# Designing a minibinder for immunity protein Imm1

The target is immunity protein Imm1 from Actinomycetes.

Target sequence: MTYTLEVWYYDGDRPKAEPVRTEPDLEAFLAYLLSHEQPHPAQIAGQGLPTVGRRNRPDRLFKLDVSPRGQVGALLYTGPIPAAVVDADSSQADAGPERQSDIAKRGAWVTRTAEPIEDAPTLYIDKATQTAFPQDAALPIALVRQALLEFQETGQRPTCVDWQQTHVV

Starting binder: MFFLFFDEDTDRRILTGDIQSDEEKVAEEVIEDVIELFEEINEDVDVEITKKPDAILLKINDFDVEIRISKILDKLHHVVVIIRKR

Co-folded model of the target and the binder:
Amino acid sequence: MTYTLEVWYYDGDRPKAEPVRTEPDLEAFLAYLLSHEQPHPAQIAGQGLPTVGRRNRPDRLFKLDVSPRGQVGALLYTGPIPAAVVDADSSQADAGPERQSDIAKRGAWVTRTAEPIEDAPTLYIDKATQTAFPQDAALPIALVRQALLEFQETGQRPTCVDWQQTHVV
Amino acid sequence: MFFLFFDEDTDRRILTGDIQSDEEKVAEEVIEDVIELFEEINEDVDVEITKKPDAILLKINDFDVEIRISKILDKLHHVVVIIRKR
Repeated sequence: MTYTLEVWYYDGDRPKAEPVRTEPDLEAFLAYLLSHEQPHPAQIAGQGLPTVGRRNRPDRLFKLDVSPRGQVGALLYTGPIPAAVVDADSSQADAGPERQSDIAKRGAWVTRTAEPIEDAPTLYIDKATQTAFPQDAALPIALVRQALLEFQETGQRPTCVDWQQTHVV
Repeated sequence: MFFLFFDEDTDRRILTGDIQSDEEKVAEEVIEDVIELFEEINEDVDVEITKKPDAILLKINDFDVEIRISKILDKLHHVVVIIRKR
């Protein structure tokens, strides 16, 4: 099962929203962010995943900031705590949006590496308040791509990268 | 676009994001989303709302909440929500 991503980002000061369906679409999106400085971090959700509230907000969302210096990015993820004990029959989850945070708990995490990139530029969770990602959240962009591809396949927090809790969203 | 969680080690949370909505509806939609986040945490939610020219102030249980909405373009707004525990 593969989810279409919804991405929100900027063309200069103009906001853009578009679907990302294929791996080439994702590569084009990341390349655009790397070549066009963003006034705010990009936001990424998946179509068809569970929603919360009367306005059907996504129950899980990424924020992404990148820099061409060092070809790095950092992800913030908000969503359900990973369901390590969910039964293996995940094919029933394909029947449609039925889960509304059945796990009852949600969290926020940023990416983490045990080998921080020296001289990596500061990346931001929010540029209006100048709230920075920790230094060890910056990953090579190839790992960011891999994480987003995994999310596109699973609808769950990616496991191909490490995560640390954050108190800022 | 919003996620709220509580952390006993900090007394402030900041939520940011963009929302696509009509100018006359956006404030009500953001207030509703914020209240729903608190309802996920507590069964009983007491809310007082004060609208000011520059901000919307909420008192929700033991929390003070400030909402700031800035128009970017027609039907597109940047939202900052600042949450503090009293």

All structures and outcomes here are computed, not measured by experiment.

## The first helix and the N-terminal loop

Would the binder variant with E36->S and E40->K be a stronger or a weaker candidate? Weaker, the prediction says. In the binder's first helix, E36 forms a salt bridge with target R57, rests against G53 and hydrogen-bonds to the R54 backbone, while binder E40 pairs with target R106. The variant has no reliable modelled placement. Removing two acids and adding a positive charge probably suits this arginine-rich surface poorly.

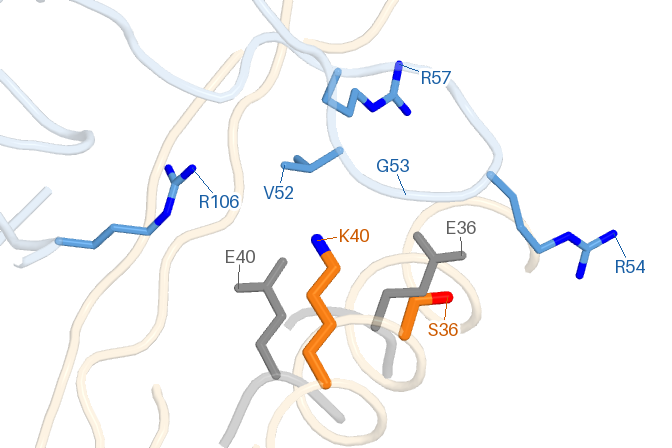
E36->S and E40->K beside target V52, G53, R54, R57 and R106, with old side chains gray, new ones orange and target residues blue. In every panel, a dashed line is a polar contact in that particular model; only those that persist from model to model count as bonds in the text.

Would E29->L, D33->N and L73->F tighten or loosen the grip? Neither, as modelled, so the starting design remains the baseline. The helix mutations give up salt bridges to target R55 and R57. On the binder's fourth strand, F73 keeps leucine's contacts with target R14 and P15 and adds D13, which may offset the loss.

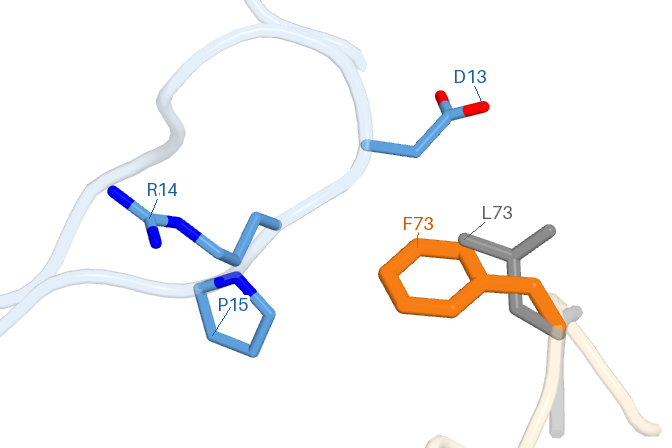
L73->F beside target D13, R14 and P15, with the old binder overlaid on the new pose.

Is it true, as my colleague thinks, that F3->H with E29->R binds more poorly than the baseline? No, predicted binding is comparable, and neither is kept. Binder R29 puts a like charge near target R55, where there was a salt bridge. Perhaps the binder's N-terminal loop compensates: H3 trades target T78 for P58 and L61, hydrogen-bonding to the P58 backbone, and binder F5 gains contact with target G79.

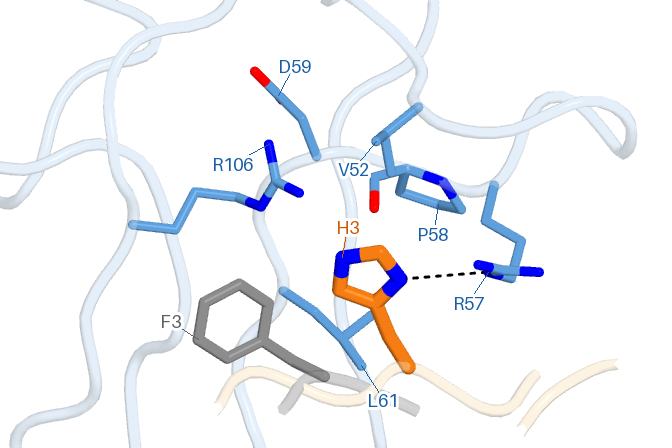
F3->H near target P58 and L61, with the old binder overlaid on the new pose.

## The strands, loop and helix

Is L15->S worth pursuing? Yes, it is predicted to bind better and becomes the baseline. Leucine on the binder's first strand lies against target V169, which the small, polar serine only grazes. The contacts do not explain the gain.

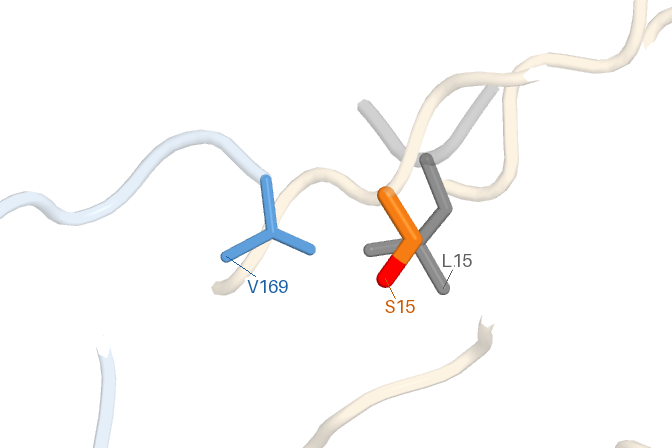
L15->S beside target V169.

Can I order F3->L, F5->V and E36->K without worrying about losing binding? No, binding is expected to drop, so the baseline stands. The smaller loop residues still reach target L61, T78 and G107. Binder K36, however, has no lasting contact, whereas glutamate paired with target R54 and R57. Charge reversal is the likeliest cause, though it is not tested alone.

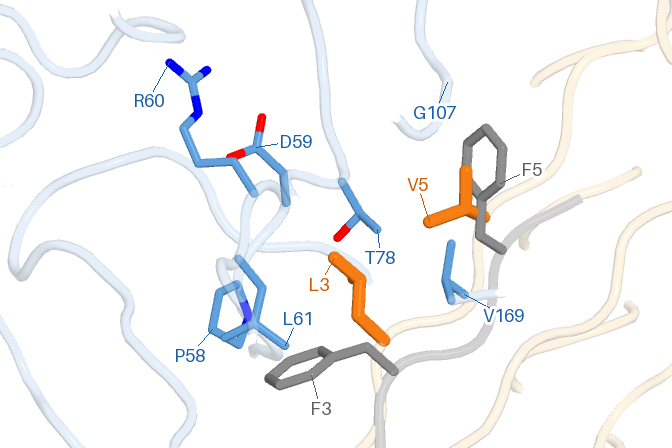
F3->L and F5->V near target L61, T78 and G107.

Would F3->Y, S15->A and H78->N make a stronger or a weaker candidate? Weaker, by prediction, and they are dropped. Binder Y3 adds a hydrogen bond to target T78, while A15 loses touch with target V169. On the binder's fifth strand, N78 keeps histidine's hydrogen bond to target D126 but loses its packing against D126 and A128. Binder D18 also switches its hydrogen bond from target Y10 to H40 and sits near the negative D126. Lost packing or repulsion could be responsible.

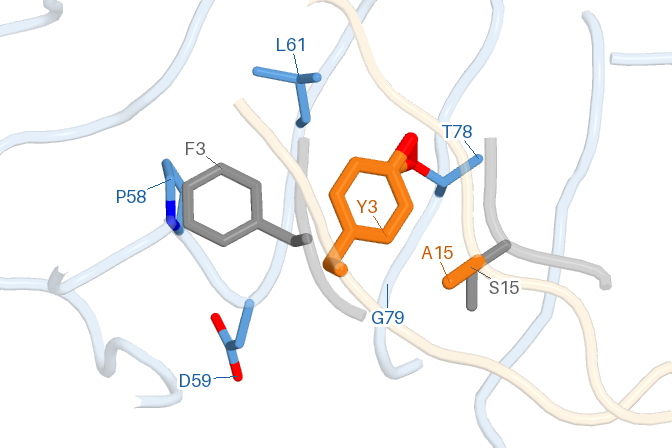
F3->Y and S15->A with target D59, L61 and T78, the old binder overlaid on the new pose.

Would L73->M tighten or loosen the grip? Neither, in the prediction, so leucine stays. Both hydrophobic side chains lean on target D13, and methionine finds no new partner.

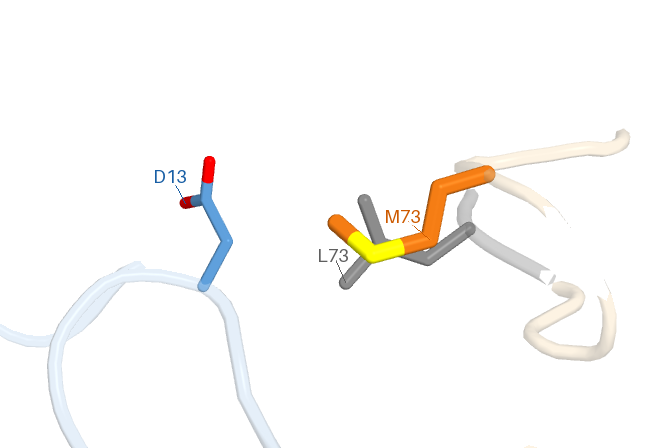
L73->M beside target D13.

Does the variant with R13->L, S15->A and L37->A bind more poorly, as my colleague thinks? No, it is predicted to bind more strongly and becomes the baseline. Binder R13 hydrogen-bonded to the backbone of target T166 and H167; L13 instead makes a hydrophobic contact with target V169, which binder A15 only brushes. Binder position 37 has no stable contact before or after. Elsewhere, binder F5 gains target T78 and binder R12 gains target H167. The new packing may help, but no single mutation can be credited.

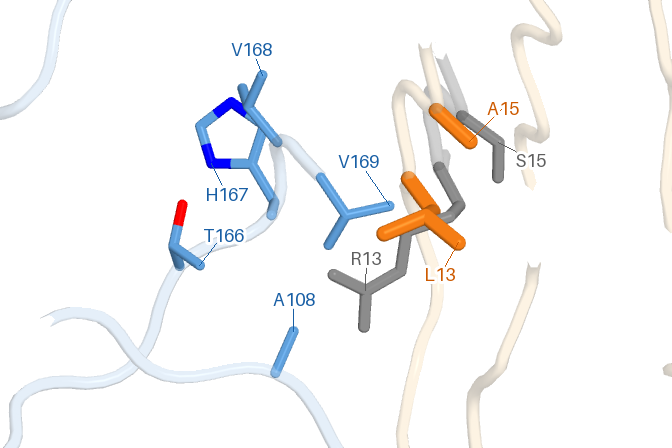
R13->L and S15->A near target T166, H167 and V169.

Is F3->S with L73->Q worth pursuing? Yes, computed binding improves, and both are carried forward. Binder S3 hydrogen-bonds to target T78, giving up phenylalanine's contacts with P58 and L61, while binder M1 takes over at L61. Binder Q73 replaces packing against target D13 with a hydrogen bond to its backbone. Either mutation could matter, although a bond to T78 is no guarantee: Y3 made one too.

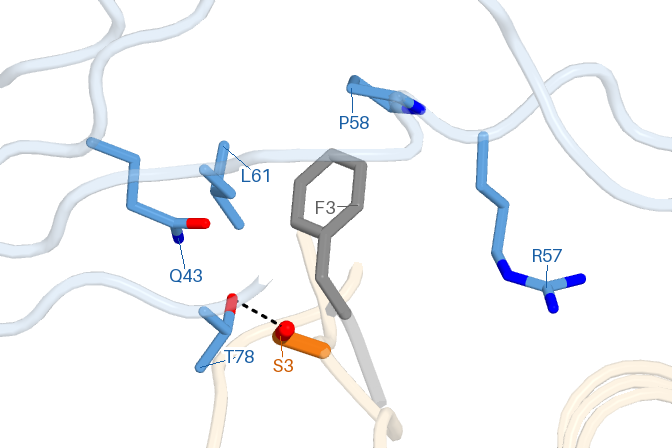
F3->S near target P58, L61 and T78.

Can I order D33->L, E36->A and Q73->Y without risking binding? No, predicted binding falls sharply, and the baseline stays. The helix loses salt bridges to target R54, R55 and R57, which uncharged side chains cannot replace. Binder Y73 loses the bond to target D13, and binder S3 and D18 lose theirs to target T78 and H40. The missing acids probably account for much of the drop.

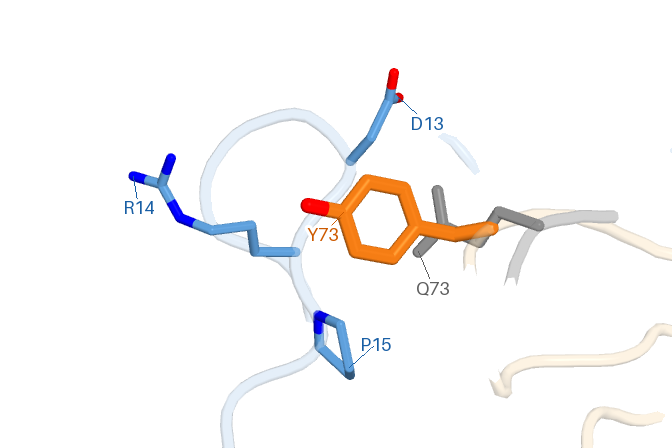
Q73->Y beside target D13, R14 and P15.

## Along the first strand

Would D18->V make a stronger or a weaker candidate? Stronger, as modelled, and it joins the baseline. Aspartate both touched and hydrogen-bonded to target H40; valine keeps only the packing. A neutral side chain may be less costly to shield from water here, and valine generally suits strands.

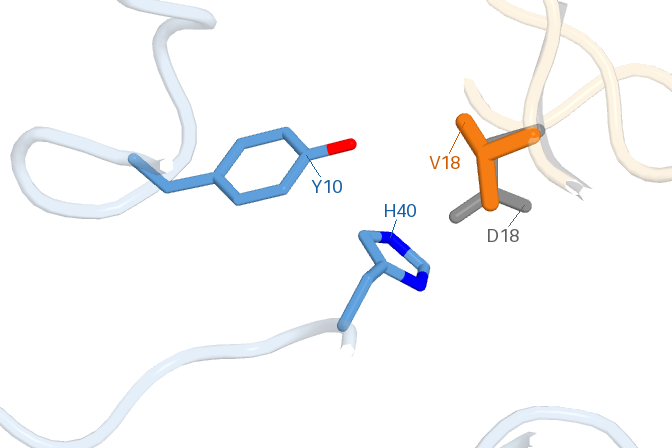
D18->V beside target Y10 and H40.

Would I14->K tighten or loosen the grip? Neither is predicted, so isoleucine stays. Lysine loses the packing against target V168, but the backbone-to-backbone hydrogen bonds with target H167 and V169 persist. The main chain seems to do the work here.

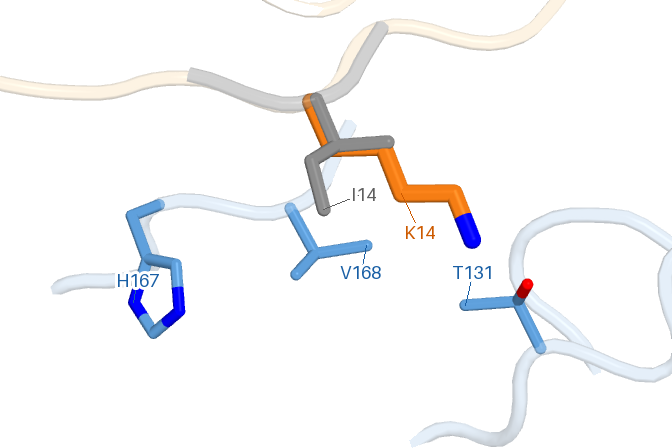
I14->K near target T131, H167 and V168.

Does D9->T with I14->V bind more poorly, as my colleague thinks? No, computed binding is comparable, and the baseline is unchanged. Binder T9, in a loop, loses aspartate's contact with target Q92. Binder V14 loses target V168 but keeps the backbone bonds. Both lost contacts appear dispensable.

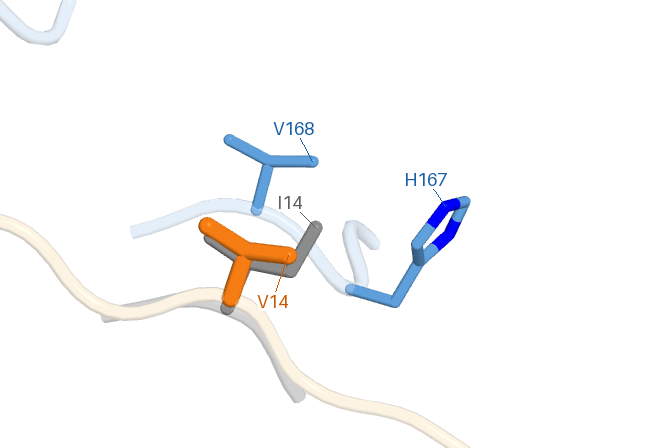
I14->V beside target H167 and V168.

Is R12->Y worth pursuing? Not for binding, which is predicted to be unchanged, so arginine stays. Both side chains only skim target H167, probably too lightly for their chemistry to matter.

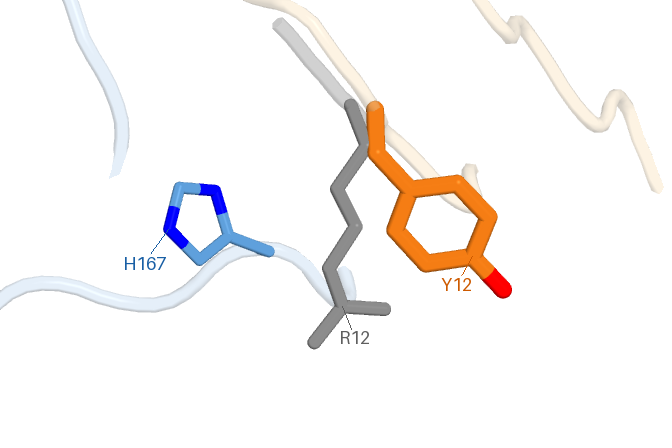
R12->Y beside target H167.

## The N-terminal loop and the strand contacts

Can I order F2->L, F5->T and L76->M without losing binding? Yes, binding is expected to improve, and all three enter the baseline. Binder L2 gives up faint contacts with target Q43 and R57. Binder T5 keeps target R106 and exchanges D59 and T78 for G79. On the fifth strand, flexible M76 reaches target Y10 as well as P15. The binder's helix adjusts too: E32 replaces E29 in a salt bridge to target R55, and binder E29 and D33 gain backbone hydrogen bonds to target R55 and R57. Any of these changes may contribute.

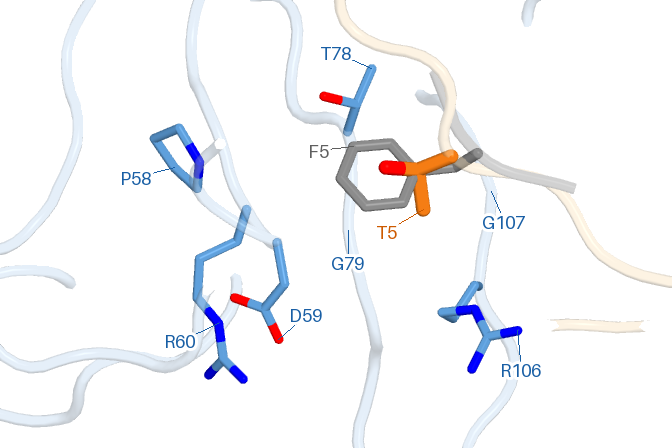
F5->T near target D59, T78, G79 and R106.

Would L4->F, G17->I and Q73->R make a stronger or a weaker candidate? Far weaker, by prediction, and none is kept. Binder F4 loses a light touch on target R57, and I17 only grazes target Q43 and K63, much as glycine grazed K63 and D126. Binder R73 trades the bond to target D13 for contact with R14 and P15. The whole binder shifts: its M1 leaves target W8 and Q43 for R57, and its S3 leaves target T78 for R106. Added bulk may drive the shift, but the cause is not isolated.

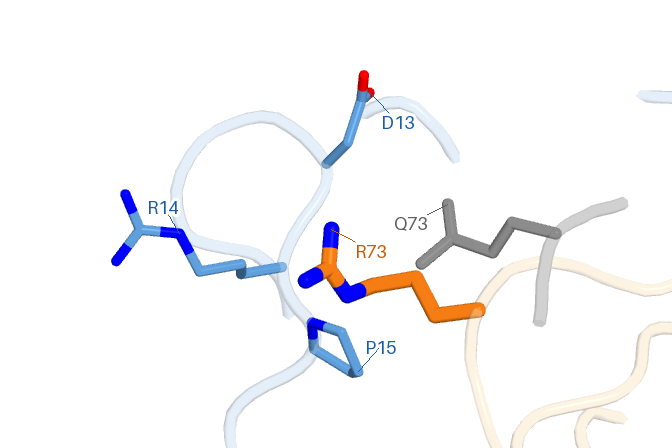
Q73->R beside target D13, R14 and P15.

## The whole interface

The best design carries F2->L, F3->S, F5->T, R13->L, L15->A (by way of serine), D18->V, L37->A, L73->Q and L76->M. It is predicted to bind far better than the start, with a confidently modelled interface.

Final binder: MLSLTFDEDTDRLIATGVIQSDEEKVAEEVIEDVIEAFEEINEDVDVEITKKPDAILLKINDFDVEIRISKIQDKMHHVVVIIRKR

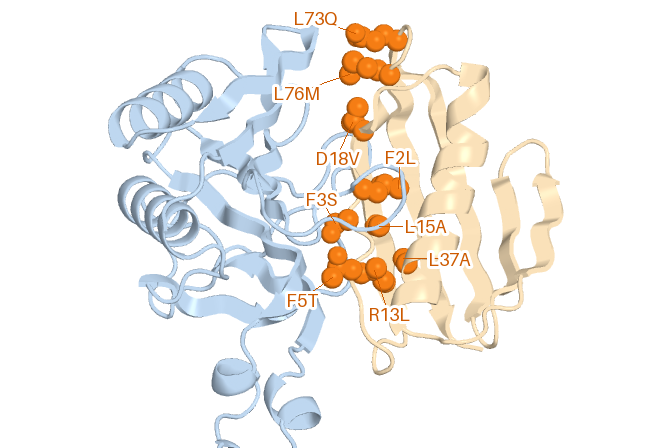
The final complex, with the target pale blue, the binder pale orange and side chains that differ from the start as orange spheres.

What does Imm1 want from a binder? The predictions favor an acidic helix, with E32, D33 and E36 facing target R54, R55 and R57. They also favor a first strand whose backbone pairs with target H167 and V169 through positions 14 and 16, flanked by hydrophobic L13 against target V169 and V18 against target H40. The side chains at binder positions 12 and 14 tolerate the changes tried.

Around these, the favored design places M1 against target W8, P58 and L61, and M76 against target Y10 and P15. Its polar S3, T16, Q73 and H78 hydrogen-bond to target T78, K63, D13 and D126, respectively, though none of these bonds is tested alone.

The predictions argue against replacing binder E36, since every variant lacking it fares worse, albeit always alongside other mutations. They also discourage adding bulk at binder positions 4 and 17 together with arginine at 73.